User: The target is the AraC effector-binding domain-containing protein from Roseateles, possibly just one domain of it.

Target sequence: MPHVETLPAFELLGLSCRTSNAAEMDHQHPERARIGRLWQDFAGSGLQGDVFGAYFDYADRHHADYRVLAGIRAPHSAEERKVNAGATTDRRLQVPAGRYLVFEAQGTLPEALIQTWGEVWAYFEQPGAPERAYGVDLERYLGPGHVQICIGLKD

Starting minibinder: MSEEQYQNKVAILIAAVASYIKSRDFSPEEIEEILKEHYKVKDEIEELYENGELTHEKFIKKLKKLFRKLDRKFR

This is the structural model for those sequences.
Amino acid sequence: MPHVETLPAFELLGLSCRTSNAAEMDHQHPERARIGRLWQDFAGSGLQGDVFGAYFDYADRHHADYRVLAGIRAPHSAEERKVNAGATTDRRLQVPAGRYLVFEAQGTLPEALIQTWGEVWAYFEQPGAPERAYGVDLERYLGPGHVQICIGLKD
Amino acid sequence: MSEEQYQNKVAILIAAVASYIKSRDFSPEEIEEILKEHYKVKDEIEELYENGELTHEKFIKKLKKLFRKLDRKFR
Repeated sequence: MPHVETLPAFELLGLSCRTSNAAEMDHQHPERARIGRLWQDFAGSGLQGDVFGAYFDYADRHHADYRVLAGIRAPHSAEERKVNAGATTDRRLQVPAGRYLVFEAQGTLPEALIQTWGEVWAYFEQPGAPERAYGVDLERYLGPGHVQICIGLKD
Repeated sequence: MSEEQYQNKVAILIAAVASYIKSRDFSPEEIEEILKEHYKVKDEIEELYENGELTHEKFIKKLKKLFRKLDRKFR
């Protein structure tokens, strides 16, 4: 079952793009599918650290286009900055302080992650579900069998 | 490469494939095909890592090849 965590504000550093389901599925313009390219570009960026995916800048909540970031928690020690000094990046993203509903995707990946997104959708369709903020939502990669999906809550 | 570097590459592969599946309305059969290709690449990367042969360049090449194949199949 998901649980609420209160997170401080923090930054992500990475590469980002704007996409939509329509752009990803456009057979006449296959170059408009961006998600695979984003992660490939991140793979070549030189960034090293705790891997995050982030979803933000929602045009119409979950119904329209959105931005995606592939990145890391922004370096905050001298050692981490040195390791990442030559990396290719195009975005710093402020993750707002606040309450997040945390869903645990554990087991065989990516299947558990895909299933957990389905659980997120179902959870927020129920009567009495807390309101989503639609600010920044996170995928936090913790290990080969563990990802957290953190959904920002209004309040 | 180090264990940490290898684990980061596995995370990237997982994230890329999950994002690809989630961004589109694939059928269960299509998802199964995508996962089959994912595990093929994951196994190849793991074997290279265990043999001390995995490089950044080899990982990027395999990741690009995977997505070219998926894009051709599901254009």

Advisor: Every structure and effect described here comes from a model's prediction and assessment of the interface, not from measurement.

User: What does changing the binder's leucine 63 to tyrosine do, in helix 3?

Advisor: It is predicted to weaken binding. Leu63 rests against target Gln40. Tyrosine keeps that contact, reaches target Ala43 and hydrogen-bonds to the backbone of Trp39 and Gln40. These added contacts do not explain the loss, and the starting design remains the incumbent.

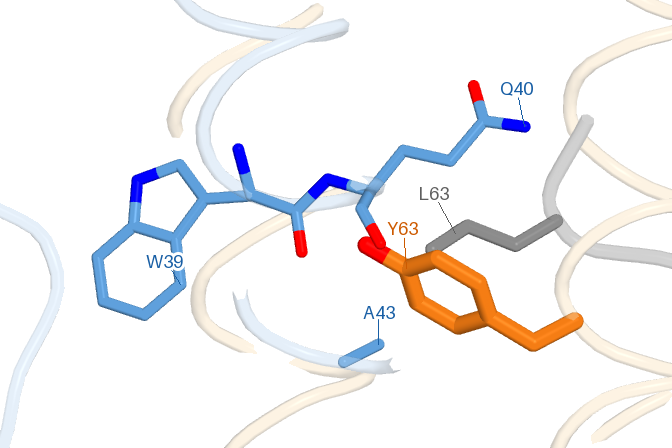
Leucine 63 to tyrosine, with the old side chain gray, the new one orange, and target Trp39, Gln40 and Ala43 blue. Throughout, dashed lines are the polar contacts of just the one model drawn; some don't hold up in repeat predictions, and the text doesn't count them.

User: And histidine 38 to methionine, in helix 2?

Advisor: That variant is less likely to bind, by the model. Either side chain touches target Pro110, and binder Ala18 now does too, but binder Tyr39 stops packing against target Glu111. A flexible chain may support this patch less well than a ring. His38 stays.

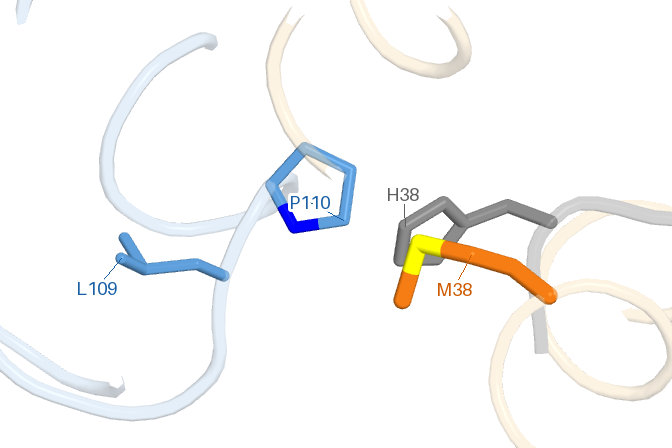
Histidine 38 to methionine, beside target Leu109 and Pro110.

User: What about phenylalanine 59 to tryptophan, in helix 3?

Advisor: Predicted binding is about the same. Both aromatic side chains lie against target Ala43, and the larger one finds no additional partner, so the incumbent stands.

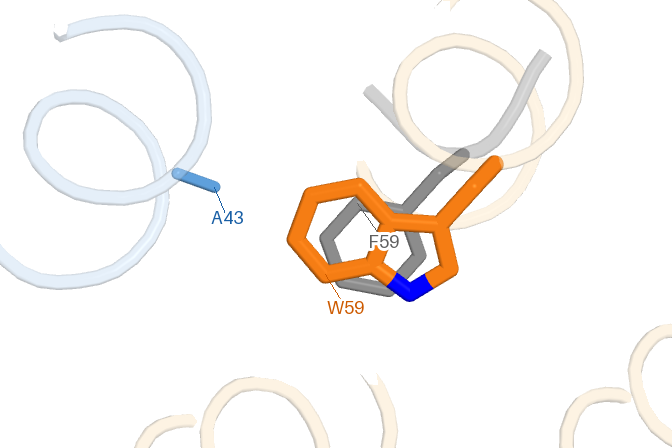
Phenylalanine 59 to tryptophan, beside target Ala43.

User: How does isoleucine 12 to phenylalanine fare, in helix 1?

Advisor: It is computed to be highly unfavorable and is dropped. Ile12 nestles against target Phe42 and Ala43, whereas with phenylalanine the model cannot place the binder reliably. Both are hydrophobic, so the ring's size and shape are the likely problem.

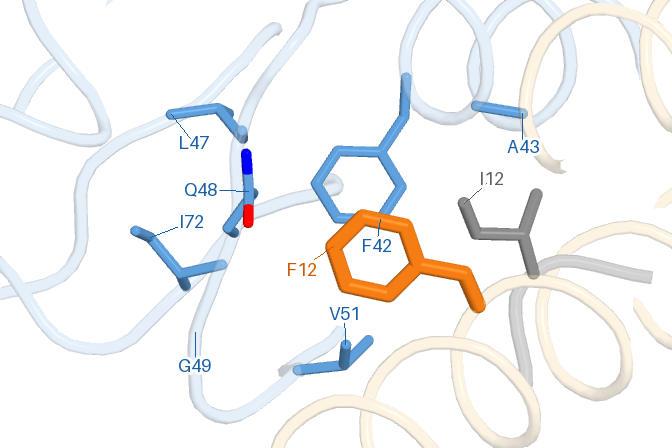
Isoleucine 12 to phenylalanine, among target residues including Phe42, Ala43 and Val51.

User: What follows from histidine 38 to leucine?

Advisor: It is predicted to weaken binding greatly, so His38 stays. Histidine's contact with target Pro110 gives way to an uncertain binding arrangement. Together with methionine, this suggests that hydrophobicity alone is not enough here.

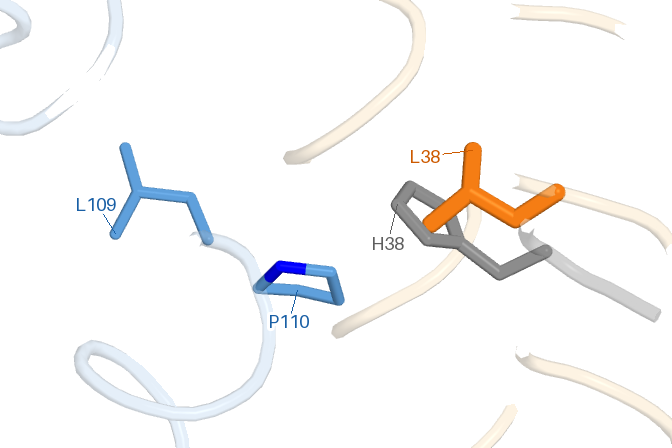
Histidine 38 to leucine, near target Leu109 and Pro110.

User: And lysine 22 to alanine, in helix 1?

Advisor: By the model, this design is far less likely to bind, and it is set aside. Lys22 lies against target Trp117, while the alanine variant has no dependable placement. Lysine's long, positively charged chain plausibly suits the aromatic ring in a way a methyl group cannot.

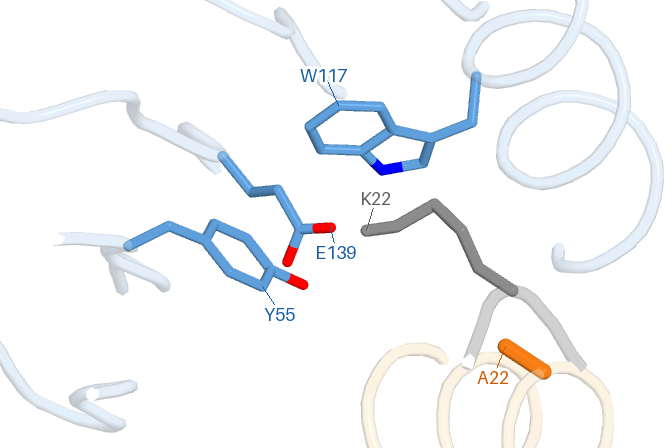
Lysine 22 to alanine, with target Tyr55, Trp117 and Glu139.

User: What does alanine 15 to serine do, in the same helix?

Advisor: It is computed to be strongly unfavorable. Ala15 tucks against target Trp39 and Tyr141, and serine leaves the modelled complex uncertain. Burying a hydroxyl between these aromatics without a good partner is a likely cost. Ala15 stays.

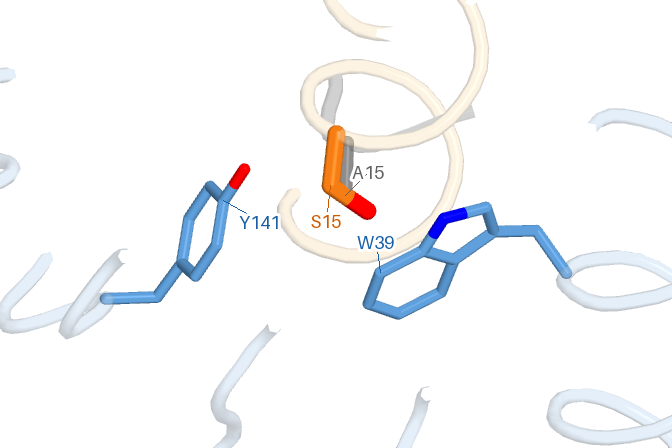
Alanine 15 to serine, beside target Trp39 and Tyr141.

User: How about histidine 38 to phenylalanine?

Advisor: It is computed to be roughly neutral, so the incumbent holds. Phenylalanine preserves the contact with target Pro110, although binder Tyr39 loses its hydrogen bond to the backbone of target Leu109. Set beside methionine and leucine, this suggests that a flat ring best suits the proline.

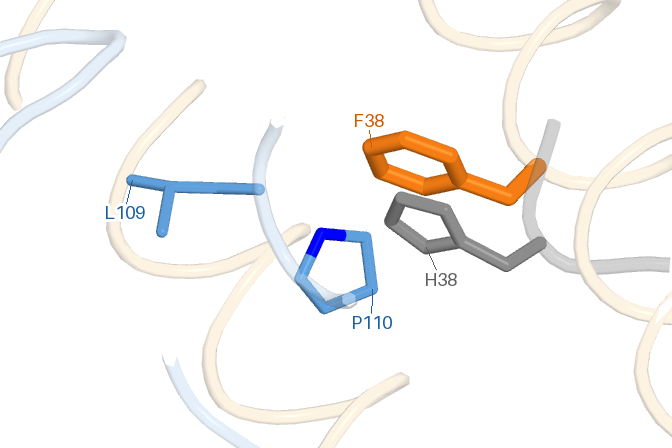
Histidine 38 to phenylalanine, with target Leu109 and Pro110.

User: What happens with aspartate 25 to glycine, in the loop after helix 1?

Advisor: It is predicted to strengthen binding, and this design becomes the incumbent. Asp25 has no lasting contact, whereas the Gly25 backbone hydrogen-bonds to target His27. Binder Arg24 also gains a hydrogen bond from its backbone to His27 and meets target Pro30. Glycine's backbone freedom may let the loop settle against the target.

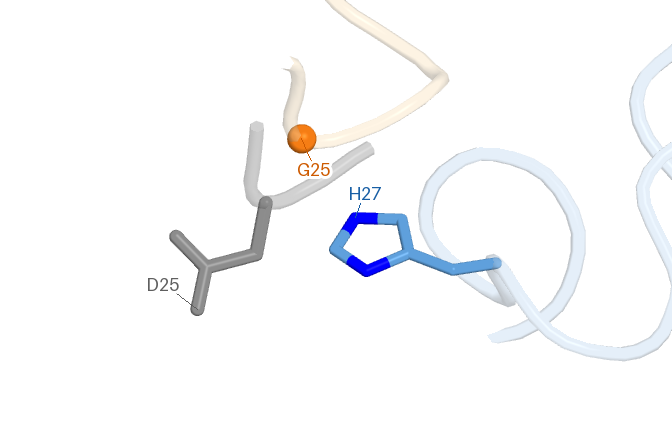
Aspartate 25 to glycine, near target His27.

User: And leucine 63 to alanine?

Advisor: This step is computed to be very unfavorable and is not kept. Alanine no longer reaches target Gln40, and the binder shifts. Its Lys22 leaves target Trp117, while its Ser23 loses contact with target Glu24 and a backbone hydrogen bond with target Met25. Since tyrosine also fares worse, leucine's intermediate size may help seat the binder.

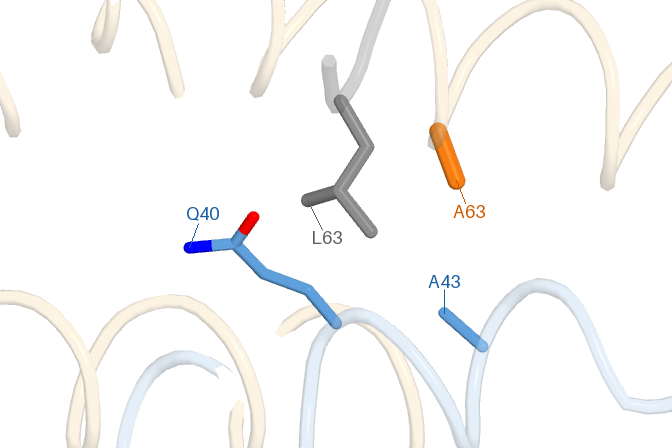
Leucine 63 to alanine, near target Gln40 and Ala43.

User: What about glycine 25 to tyrosine?

Advisor: It is predicted to weaken binding sharply, so Gly25 stays. The tyrosine backbone still bonds to target His27, but binder Ser23 and Arg24 lose their backbone hydrogen bonds to target Met25 and His27, respectively. This fits the idea that glycine helps by positioning its neighbors.

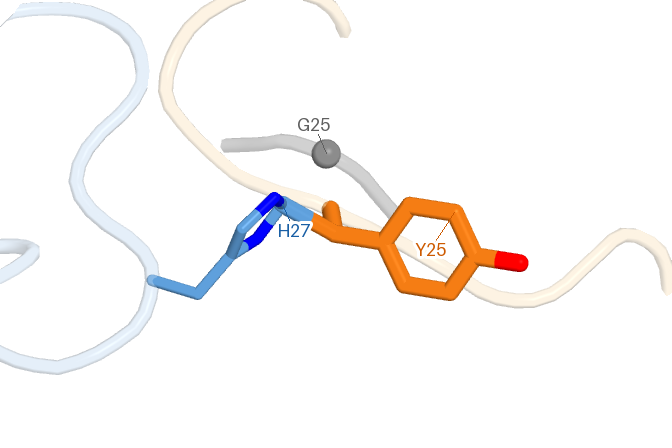
Glycine 25 to tyrosine, beside target His27.

User: How does isoleucine 60 to valine fare, in helix 3?

Advisor: The design is far more likely to bind, by the model, and takes over as incumbent. The side chain's contact moves from target Ala43 to Gly44. One less carbon may let the helices fit more closely, though that small shift hardly explains so large a gain.

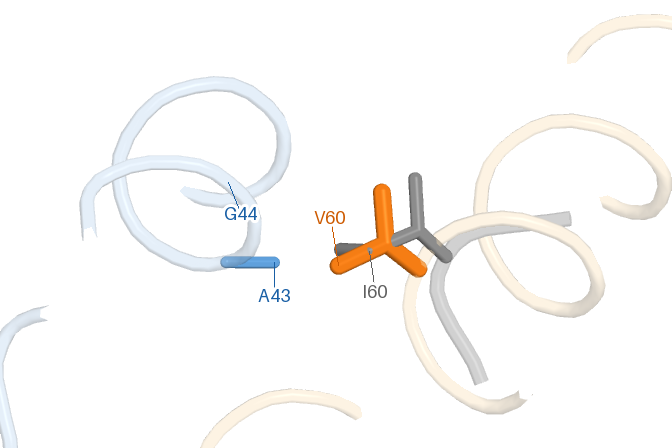
Isoleucine 60 to valine, with target Ala43 and Gly44.

User: What does asparagine 8 to tyrosine do, in helix 1?

Advisor: It is computed to be unfavorable and is dropped. In the incumbent, Asn8 touches target Val51 and hydrogen-bonds to the backbone of target Gly49. Tyrosine spreads across Gln48, Gly49 and Val51 but loses that bond, and the extra packing apparently does not compensate.

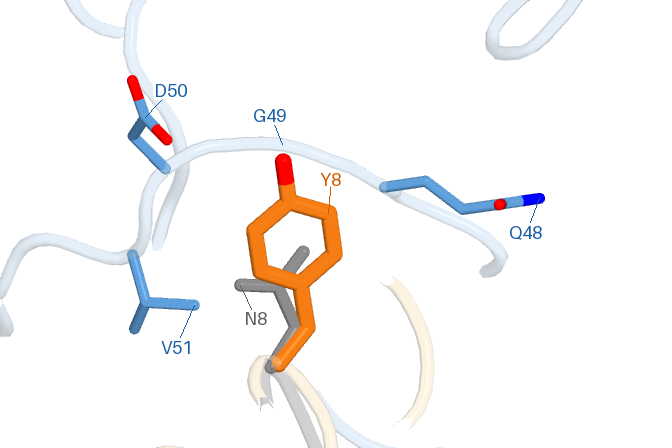
Asparagine 8 to tyrosine, with target Gln48, Gly49, Asp50 and Val51.

User: And the neighboring lysine 9 to alanine?

Advisor: It is predicted to weaken binding, so Lys9 stays. Neither residue holds a steady contact with the target. Elsewhere, binder Gln5 gains a contact with target Gln48, and binder His56 and Val60 engage target Ala43. The contacts leave this outcome unexplained.

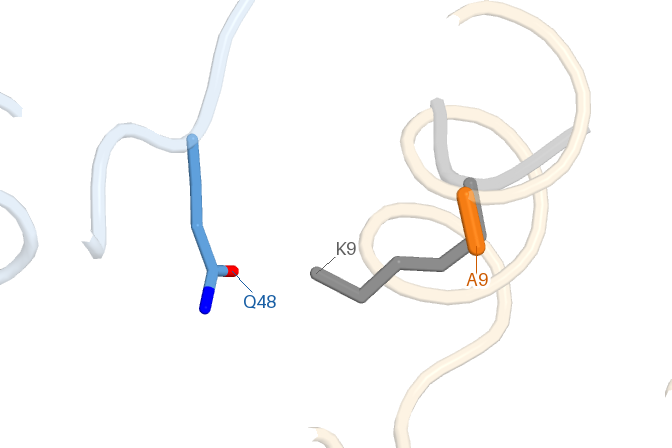
Lysine 9 to alanine, shown with target Gln48.

User: What about phenylalanine 67 to tyrosine, in helix 3?

Advisor: The variant is about as likely to bind, by the model. The ring stays against target Gln40 and also reaches Gly36, but the added hydroxyl forms no hydrogen bond with the target. The incumbent stands.

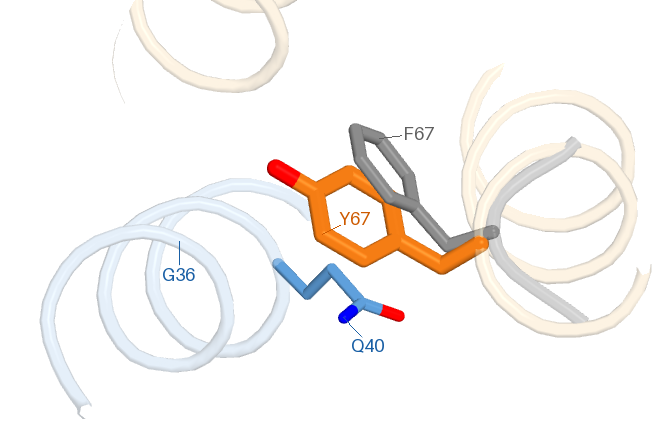
Phenylalanine 67 to tyrosine, beside target Gly36 and Gln40.

User: What if isoleucine 14 to serine comes with valine 17 to isoleucine, both in helix 1?

Advisor: The pair is computed to be highly unfavorable, and neither is kept. Ile14 covers target Leu109 and Pro110, while serine retains only Leu109. Ile17 meets Pro110 more fully than valine does, but binder Ala11 loses target Val51. Reduced hydrophobic cover at position 14 is a plausible cause, though this step cannot separate the changes.

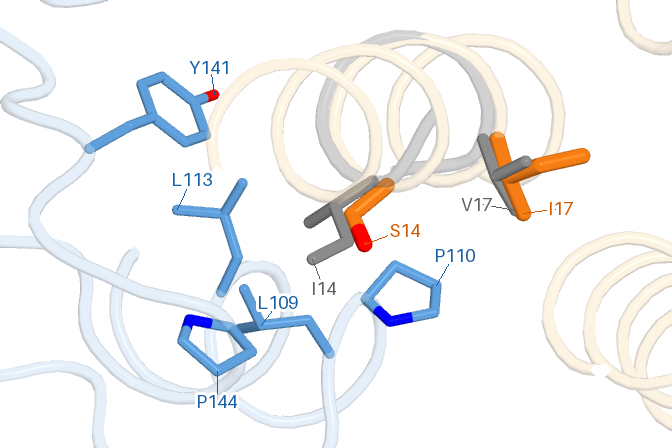
Isoleucine 14 to serine and valine 17 to isoleucine, near target residues including Leu109 and Pro110.

User: And alanine 16 to valine, in that same helix?

Advisor: It is predicted to weaken binding substantially. Ala16 only grazes target Gly36 and Trp39. Valine presses on target Trp39 and Gln40, and binder Gln5 picks up target Gln48. The branched side chain may crowd a close approach, and it also favors helices less than alanine does. Ala16 stays.

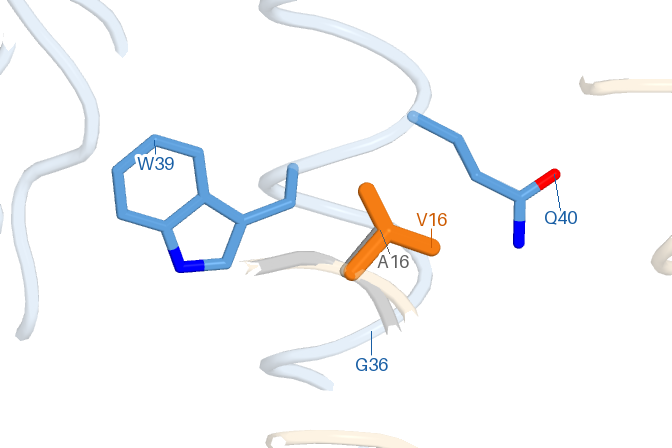
Alanine 16 to valine, with target Gly36, Trp39 and Gln40.

User: How about isoleucine 21 to valine, further along helix 1?

Advisor: Predicted binding is essentially unchanged, and the incumbent holds. Both side chains contact target Ile114. Binder Gly25 loses its hydrogen bond to target His27, which suggests that this particular bond is dispensable.

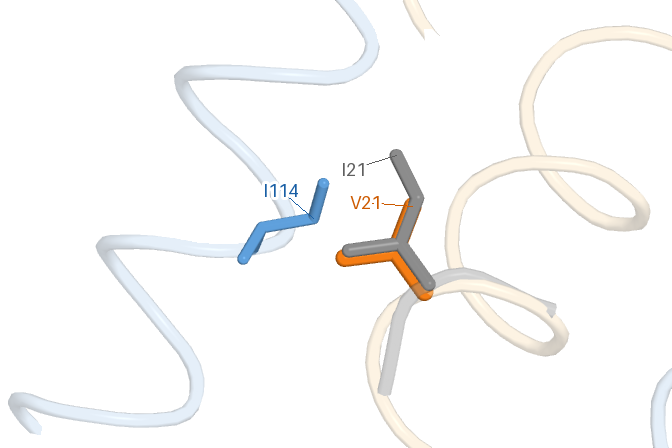
Isoleucine 21 to valine, beside target Ile114.

User: What about alanine 11 to isoleucine in helix 1, together with leucine 70 to isoleucine in helix 3?

Advisor: Together they are predicted to strengthen binding greatly, giving a new incumbent. Ile11 keeps alanine's contacts with target Val51 and Tyr141 and extends to Gly143 and Pro144. Position 70 has no steady target contact either way.

Binder Ile14 also reaches target Pro144, binder Ser19 trades packing against target Ile35 for a hydrogen bond to Trp39, and binder Ser23 takes up Ile35. Binder Asn8 and Arg24 lose their contacts with target Val51 and Pro30, respectively. Better filling of a hydrophobic patch by Ile11 is plausible, but neither change is tested alone, so the credit belongs to the pair.

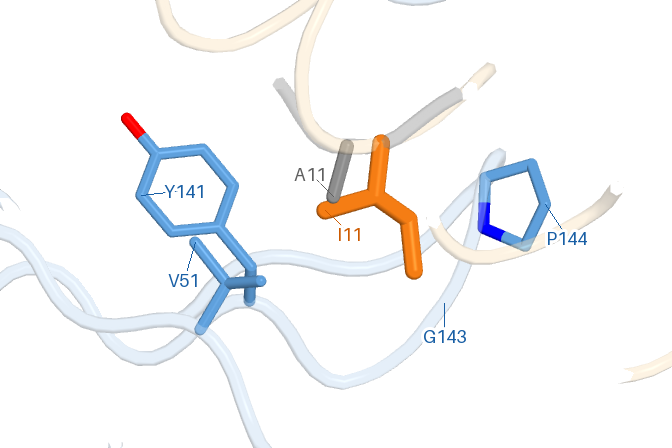
Alanine 11 to isoleucine, with target Val51, Tyr141, Gly143 and Pro144.

User: Which design is best overall?

Advisor: It is this incumbent, which carries alanine 11 to isoleucine, aspartate 25 to glycine, isoleucine 60 to valine and leucine 70 to isoleucine. By the model, it is far more likely to bind than the start, and its interface is predicted with confidence.

Its sequence: MSEEQYQNKVIILIAAVASYIKSRGFSPEEIEEILKEHYKVKDEIEELYENGELTHEKFVKKLKKLFRKIDRKFR

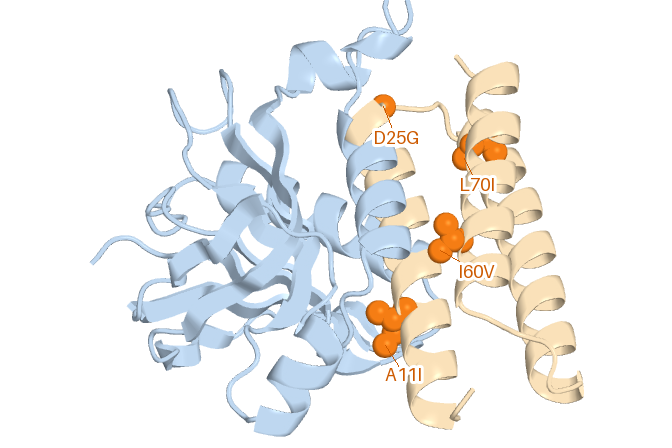
The whole final complex, with the target pale blue, the binder pale orange and the side chains that differ from the start as orange spheres.

User: What does this target want from a binder?

Advisor: The predictions favor a closely fitted helix 1. Binder Ile11, Ile12 and Ile14 cover hydrophobic surface around target Val51, Phe42 and Leu109, while small alanines at 15 and 16 sit against target Trp39. Binder Lys22 supplies a long side chain for target Trp117, and binder Asn8 a hydrogen bond to the backbone of target Gly49.

Elsewhere on the binder, they favor glycine at 25 in the loop near target His27, a flat ring at 38 against target Pro110, valine at 60 against target Gly44, and leucine at 63. They disfavor added bulk at 8, 12 or 16, a hydroxyl at 15, a ringless chain at 38, and cutting 9, 22 or 63 back to alanine. Extra contacts alone do not reliably improve predicted binding, so each side chain should match the shape and polarity of the surface it faces.